# Substitutions in a minibinder against the toxin RelE

The starting design is an 82-residue minibinder that lays its β-sheet and one helix against RelE, a bacterial addiction module toxin. All structures and outcomes described here come from computation, and none has been checked by experiment.

Target sequence: MTNRVHLTPFFYKKAKRLIKKYSSLPENLDQLQKDLLSNPTLGVNYGANIYKIRIADESKGKGKSGGFRVVTYLVNEVDGITEIFLITIFDKSEESSITKEDIKKLIKTAGL

Starting design: EAIVRVSHPLEAVEMLRREGYEVEIPETNRRRLRKFMANGIFVILIFLDVRGKDGELYDVVLQILRLGKNDFEVSVHVIPED

On the binder's second helix, Arg31 and Arg32 form salt bridges with RelE Glu27, and Arg32 also pairs with RelE Asp30. The binder's second strand runs along the same target helix, with Phe42 against it and the backbone of Ile44 hydrogen-bonded to that aspartate.

Across the sheet, binder Ile46, Val61 and Ile79 gather around RelE Tyr12, while binder Val61, Gln63 and His77 meet RelE Leu7. Charged pairs complete the interface: binder Asp59 with RelE Lys16, and binder Glu73 with RelE Arg4. Each design is compared with the reference, the best design up to that point, and every substitution is in the binder.

## Ile79→Phe

Predicted affinity rises sharply with Ile79→Phe, on the fourth strand. Isoleucine rests only against RelE Tyr12, whereas phenylalanine keeps that contact and also reaches RelE Pro9. Aromatic rings pack well against both proline and tyrosine, so fuller coverage of this helix is the likely reason. This design becomes the reference.

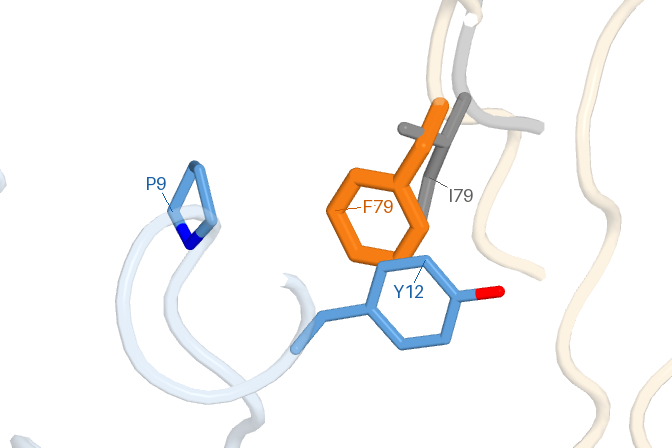
Ile79→Phe beside RelE Pro9 and Tyr12, with the old side chain in gray, the new one in orange and target residues in blue. Each close-up shows one of several predicted models, with close polar atoms joined by dashes; the description keeps to bonds found in a majority of the models.

## Arg32→Trp

With Arg32→Trp in the second helix, predicted affinity falls steeply. The arginine lies against RelE Pro26 and bridges to the target's Glu27 and Asp30. With tryptophan, the binder cannot be placed reliably on the target at all. A bulky, neutral ring is presumably a poor replacement for a positive charge beside these carboxylates, and Arg32 stays.

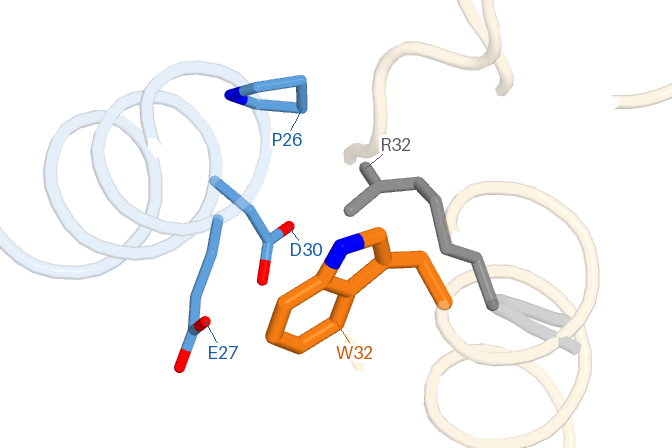
Arg32→Trp with RelE Pro26, Glu27 and Asp30.

## Ser75→Ile

Ser75→Ile, on the fourth strand, raises predicted affinity. Serine has no lasting contact with the target, while isoleucine just grazes Arg4, Val5 and His6 on the RelE strand. Binder Gln63 also gains a hydrogen bond to the backbone of RelE Leu7. Since β-branched residues suit strands, the benefit may come as much from a steadier sheet as from direct contact. Ile75 joins Phe79 in the reference.

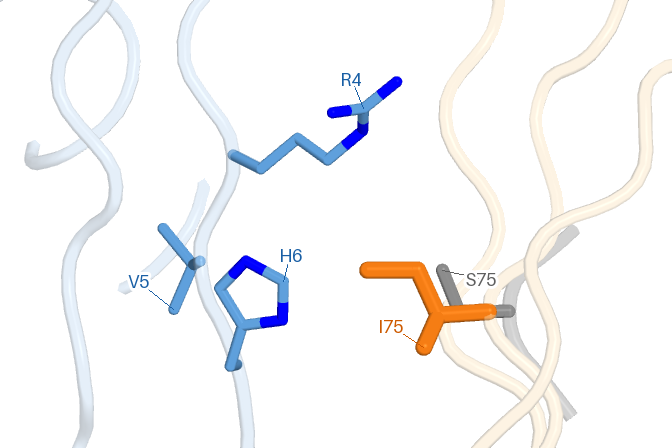
Ser75→Ile alongside RelE Arg4, Val5 and His6.

## Ile75→Gly and His77→Tyr

When Ile75→Gly and His77→Tyr are made together on the fourth strand, predicted affinity falls. Glycine gives up the light contact with the RelE strand. Tyrosine packs against RelE Leu7, as histidine does, and hydrogen-bonds to its backbone, but binder Gln63 loses its own bond there. Glycine may loosen the sheet, though this design cannot separate the two substitutions. Neither is kept.

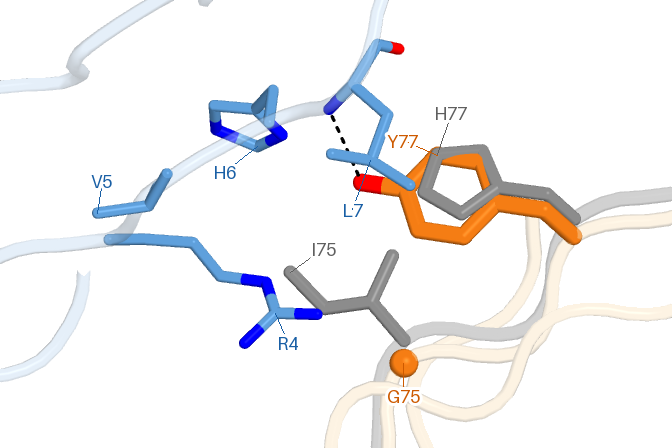
Ile75→Gly and His77→Tyr with RelE Arg4, Val5, His6 and Leu7.

## Ile44→Phe

On the second strand, Ile44→Phe lowers predicted affinity. The backbone hydrogen bond to RelE Asp30 survives, but the ring adds no steady contact, and binder Gln63 loses its bond to the backbone of RelE Leu7. A rigid aromatic group may fit awkwardly here and disturb its neighbours. The reference is unchanged.

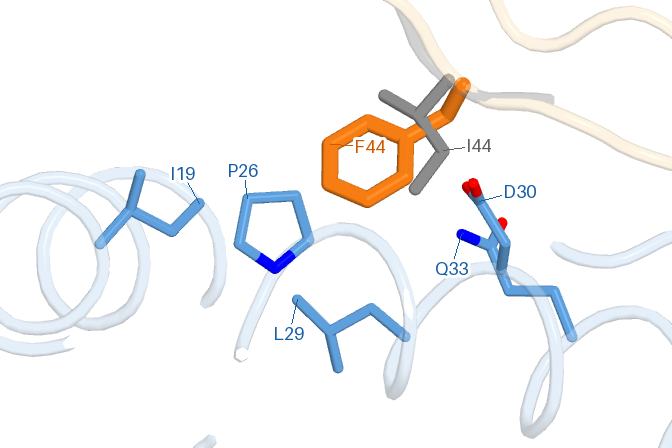
Ile44→Phe among RelE Ile19, Pro26, Leu29, Asp30 and Gln33.

## His77→Met

A large fall in predicted affinity follows His77→Met, on the fourth strand. Methionine still lies against RelE Leu7, and binder Phe42 picks up RelE Leu37. However, the target's Leu7 loses both its packing with binder Val61 and its backbone hydrogen bond with binder Gln63. The cost may therefore be indirect, although these changes do not readily explain its size. The substitution is dropped.

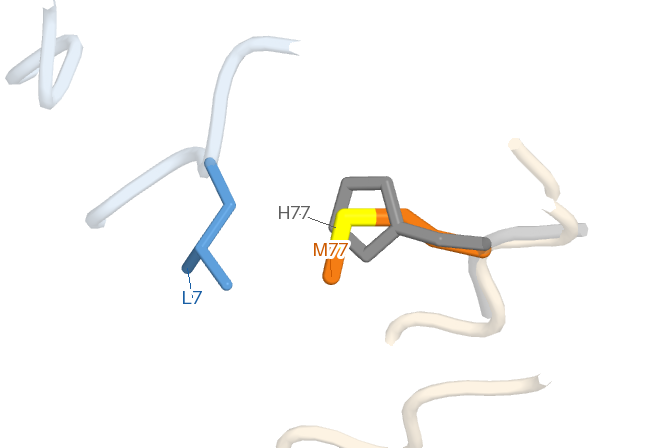
His77→Met next to RelE Leu7.

## Val43→Ile

Predicted affinity falls sharply with Val43→Ile, on the second strand. Either side chain only brushes RelE Asp30, and the visible difference lies elsewhere, in the loss of the salt bridge between binder Arg32 and RelE Glu27. The extra methyl group may nudge that arginine, but the contacts at position 43 itself offer no explanation. Valine stays.

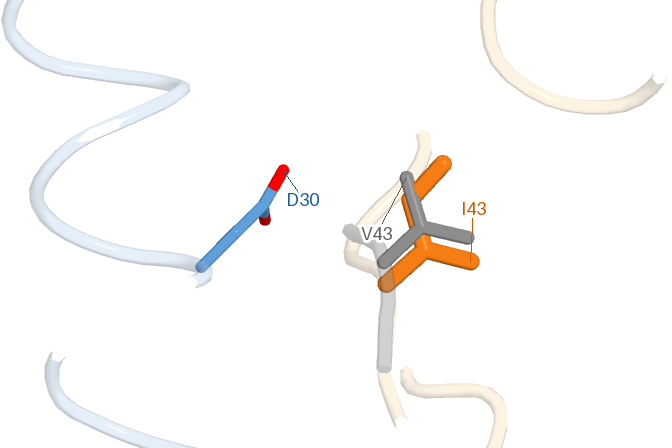
Val43→Ile beside RelE Asp30.

## Leu67→Ala

The design carrying Leu67→Ala, on the third strand, shows a fall in predicted affinity. Leucine makes glancing contact with RelE Thr2, which alanine does not maintain. That is little to lose, so the leucine may also support the binder's own sheet. It is retained.

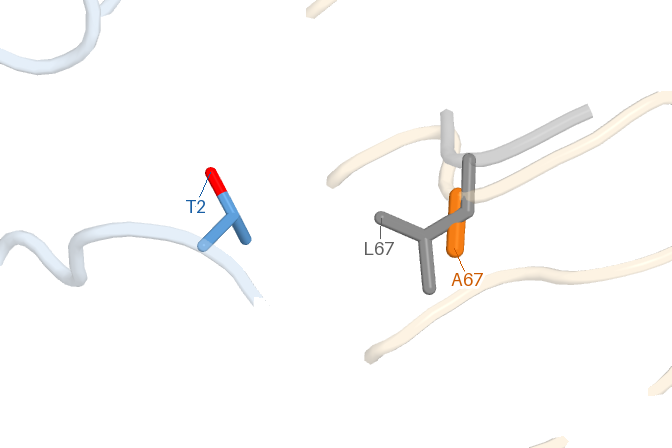
Leu67→Ala near RelE Thr2.

## Ile46→Leu

Ile46→Leu, on the second strand, brings a steep fall in predicted affinity. Isoleucine packs against RelE Tyr12, but leucine finds no stable partner, and the binder shifts on the target. Its second strand gains contacts with RelE Asp30 and Gln33, while binder Glu1, Ile3 and Ile41 let go of RelE His6, Arg4 and Lys34, respectively. As the two side chains are isomers, shape seems to matter here beyond simple hydrophobicity. The reference keeps Ile46.

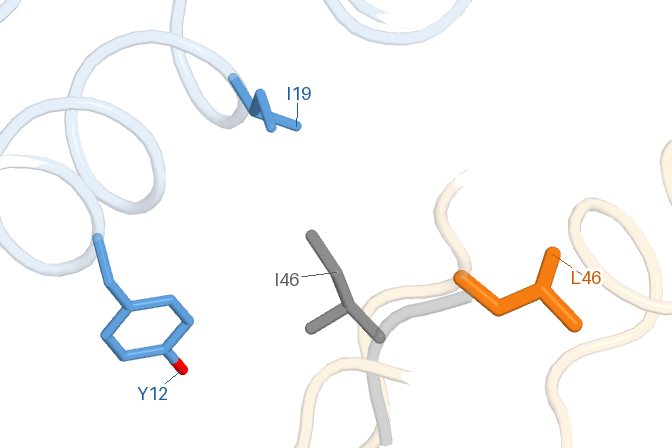
Ile46→Leu with RelE Tyr12 and Ile19.

## Glu73→Trp

With Glu73→Trp on the fourth strand, predicted affinity falls a long way. Glutamate lies along RelE Arg4 and forms a salt bridge with it, whereas the tryptophan design has no dependable modelled position on the target. An indole can stack on arginine in principle, but here it apparently cannot stand in for the charge pair. Glu73 remains.

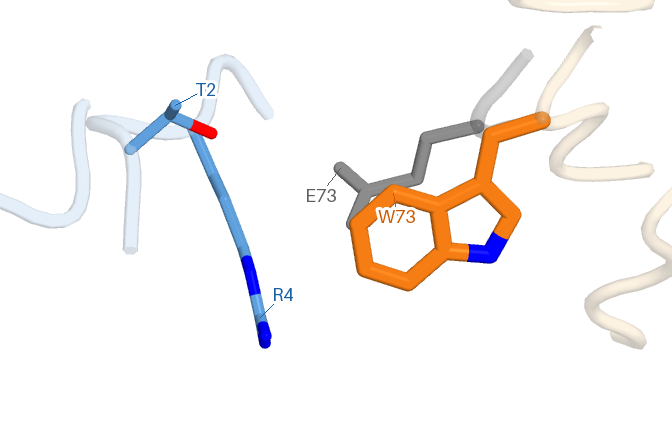
Glu73→Trp near RelE Thr2 and Arg4.

## Leu48→Tyr and His77→Asn

Combining Leu48→Tyr on the second strand with His77→Asn on the fourth raises predicted affinity. Leu48 only skims RelE Tyr12 and Lys16, whereas tyrosine packs against the lysine, plausibly laying its ring along the aliphatic stem. Asparagine has less contact with RelE Leu7 than histidine has, and binder Gln63 loses its bond to that residue's backbone.

Meanwhile binder Phe79 reaches RelE Leu7, and binder Ile44 reaches RelE Leu29. The added packing may outweigh the lost bond, but neither substitution can be credited alone. Both enter the reference.

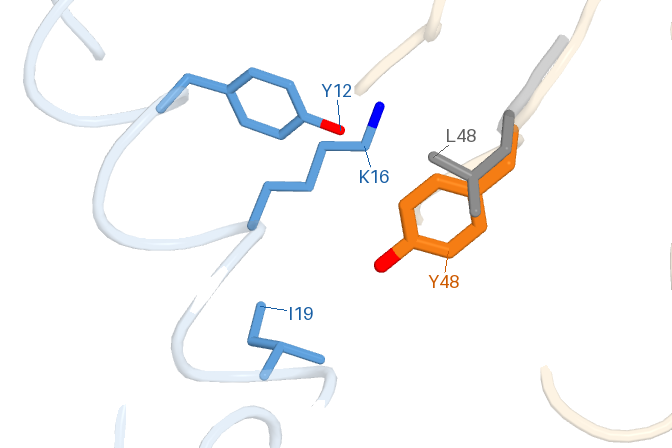
Leu48→Tyr with RelE Tyr12, Lys16 and Ile19.

## Phe79→Ile

Predicted affinity falls when Phe79→Ile restores the starting residue. In the reference, phenylalanine spans RelE Leu7, Pro9 and Tyr12, and isoleucine holds only the tyrosine. This agrees with the earlier comparison of the two residues, now in a different background, and Phe79 stays.

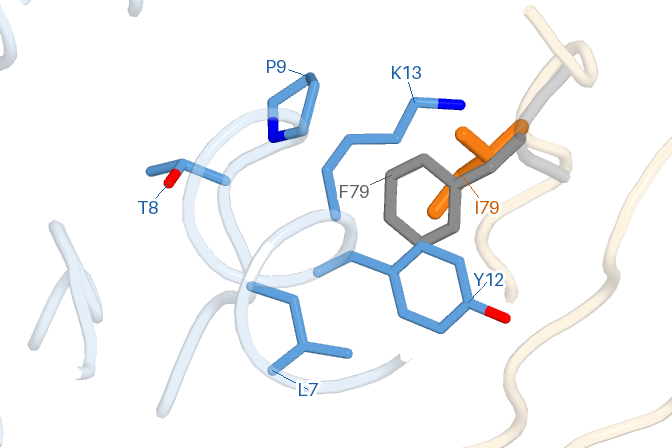
Phe79→Ile among RelE Leu7, Thr8, Pro9, Tyr12 and Lys13.

## Val43→Lys

Val43→Lys, on the second strand, leaves predicted affinity about where it is. Lysine turns valine's faint contact with RelE Asp30 into a salt bridge, but binder Arg32 loses its bridges to RelE Glu27 and Asp30. Packing against RelE Lys34 also passes from binder Ile41 to Phe42. The two positive side chains seem to compete for one acidic patch, so the new bridge amounts to a trade. The reference keeps valine.

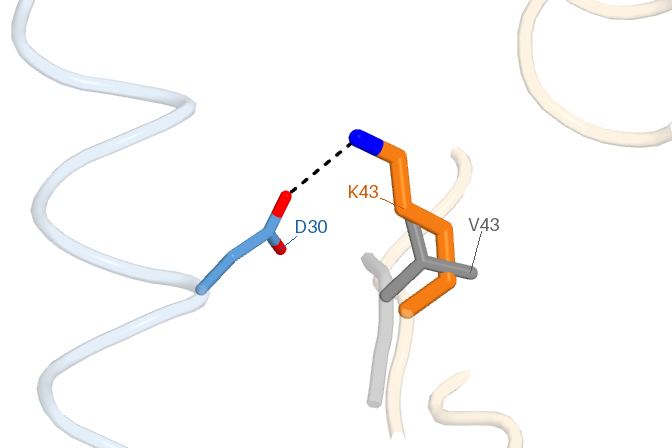
Val43→Lys beside RelE Asp30.

## Asp59→Phe

On the third strand, Asp59→Phe causes a large fall in predicted affinity. Aspartate packs against RelE Tyr12, hydrogen-bonds to it and pairs with RelE Lys16. With phenylalanine, no trustworthy arrangement of the complex emerges. The ring can supply neither polar interaction, and its bulk may add to the problem. Asp59 is retained.

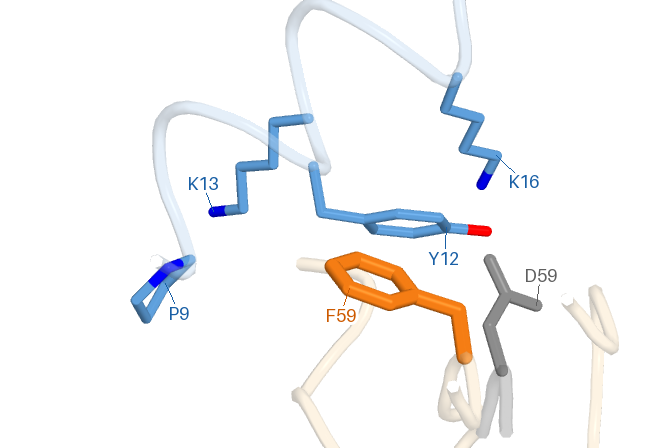
Asp59→Phe with RelE Pro9, Tyr12, Lys13 and Lys16.

## Ile44→Met

Predicted affinity rises with Ile44→Met, on the second strand. Isoleucine lies against RelE Leu29 and Gln33, while methionine keeps the leucine and exchanges the glutamine for RelE Leu7. The backbone bond to RelE Asp30 holds, and binder Phe42 gains packing with RelE Lys34 and Leu37. A flexible, unbranched chain can probably settle between the target's leucines in a way that neither isoleucine nor the earlier phenylalanine can. This design becomes the reference.

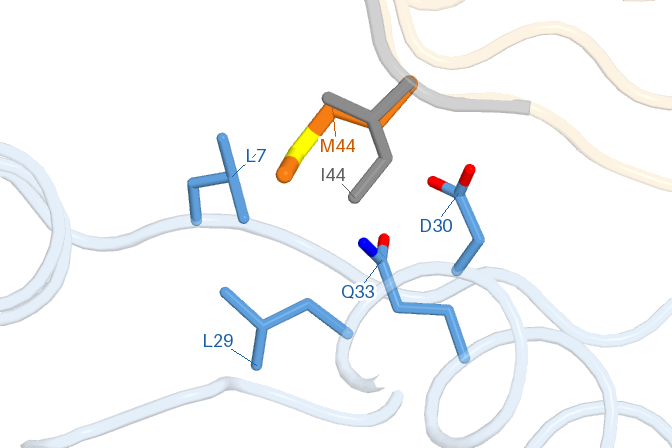
Ile44→Met among RelE Leu7, Leu29, Asp30 and Gln33.

## Phe79→Leu

With Phe79→Leu on the fourth strand, predicted affinity is essentially unchanged. Leucine keeps RelE Tyr12 but gives up the target's Leu7 and Pro9. Isoleucine loses the same contacts and fares worse, so the ring's reach cannot be the whole explanation at this position. Leucine's different branching may simply fit better than isoleucine's, which the contacts do not resolve. Phe79 stays.

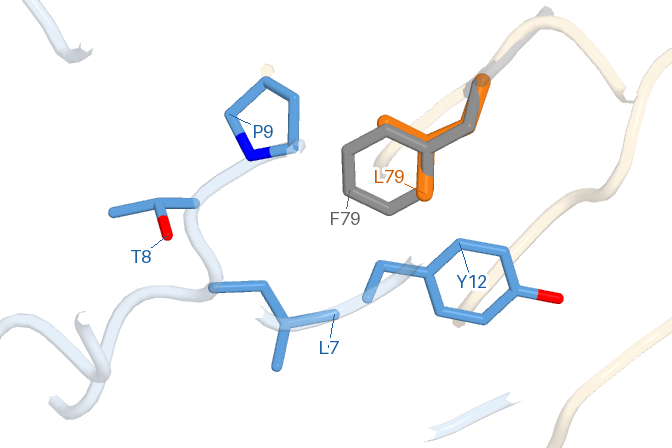
Phe79→Leu with RelE Leu7, Thr8, Pro9 and Tyr12.

## The design with Ile44→Met, Leu48→Tyr, Ser75→Ile, His77→Asn and Ile79→Phe

The best design of the series carries these five substitutions. Its predicted affinity is far above that of the start, and its interface is modelled with confidence.

Final sequence: EAIVRVSHPLEAVEMLRREGYEVEIPETNRRRLRKFMANGIFVMLIFYDVRGKDGELYDVVLQILRLGKNDFEVIVNVFPED

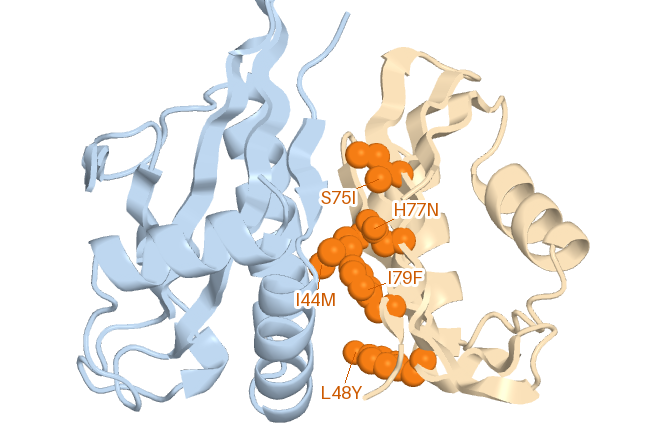
The whole final complex, with RelE in pale blue, the binder in pale orange and the side chains that differ from the start as orange spheres.

## What RelE wants from a binder

The predictions favor a well-fitted nonpolar surface over RelE Leu7, Pro9, Tyr12 and Leu29. On the binder, that means a flexible methionine at 44, isoleucine at 46, and phenylalanine or leucine at 79. Isoleucine at 75 and leucine at 67 are preferred near the target's N-terminal segment, and Tyr48 with Asn77 is favored as a pair. Binder Phe42, Val61 and Gln63 also carry the modelled interface, though they are not varied here.

Around that surface, the predictions favor complementary charges: binder Arg32 against RelE Glu27 and Asp30, binder Asp59 against RelE Lys16, and binder Glu73 against RelE Arg4. They argue strongly against replacing any of these with a large aromatic residue, and show no gain from a lysine at 43 that displaces existing salt bridges. Phenylalanine at 44 and methionine at 77 are also disfavored. Even conservative substitutions on the second strand call for care, since Val43→Ile and Ile46→Leu both carry a large predicted cost.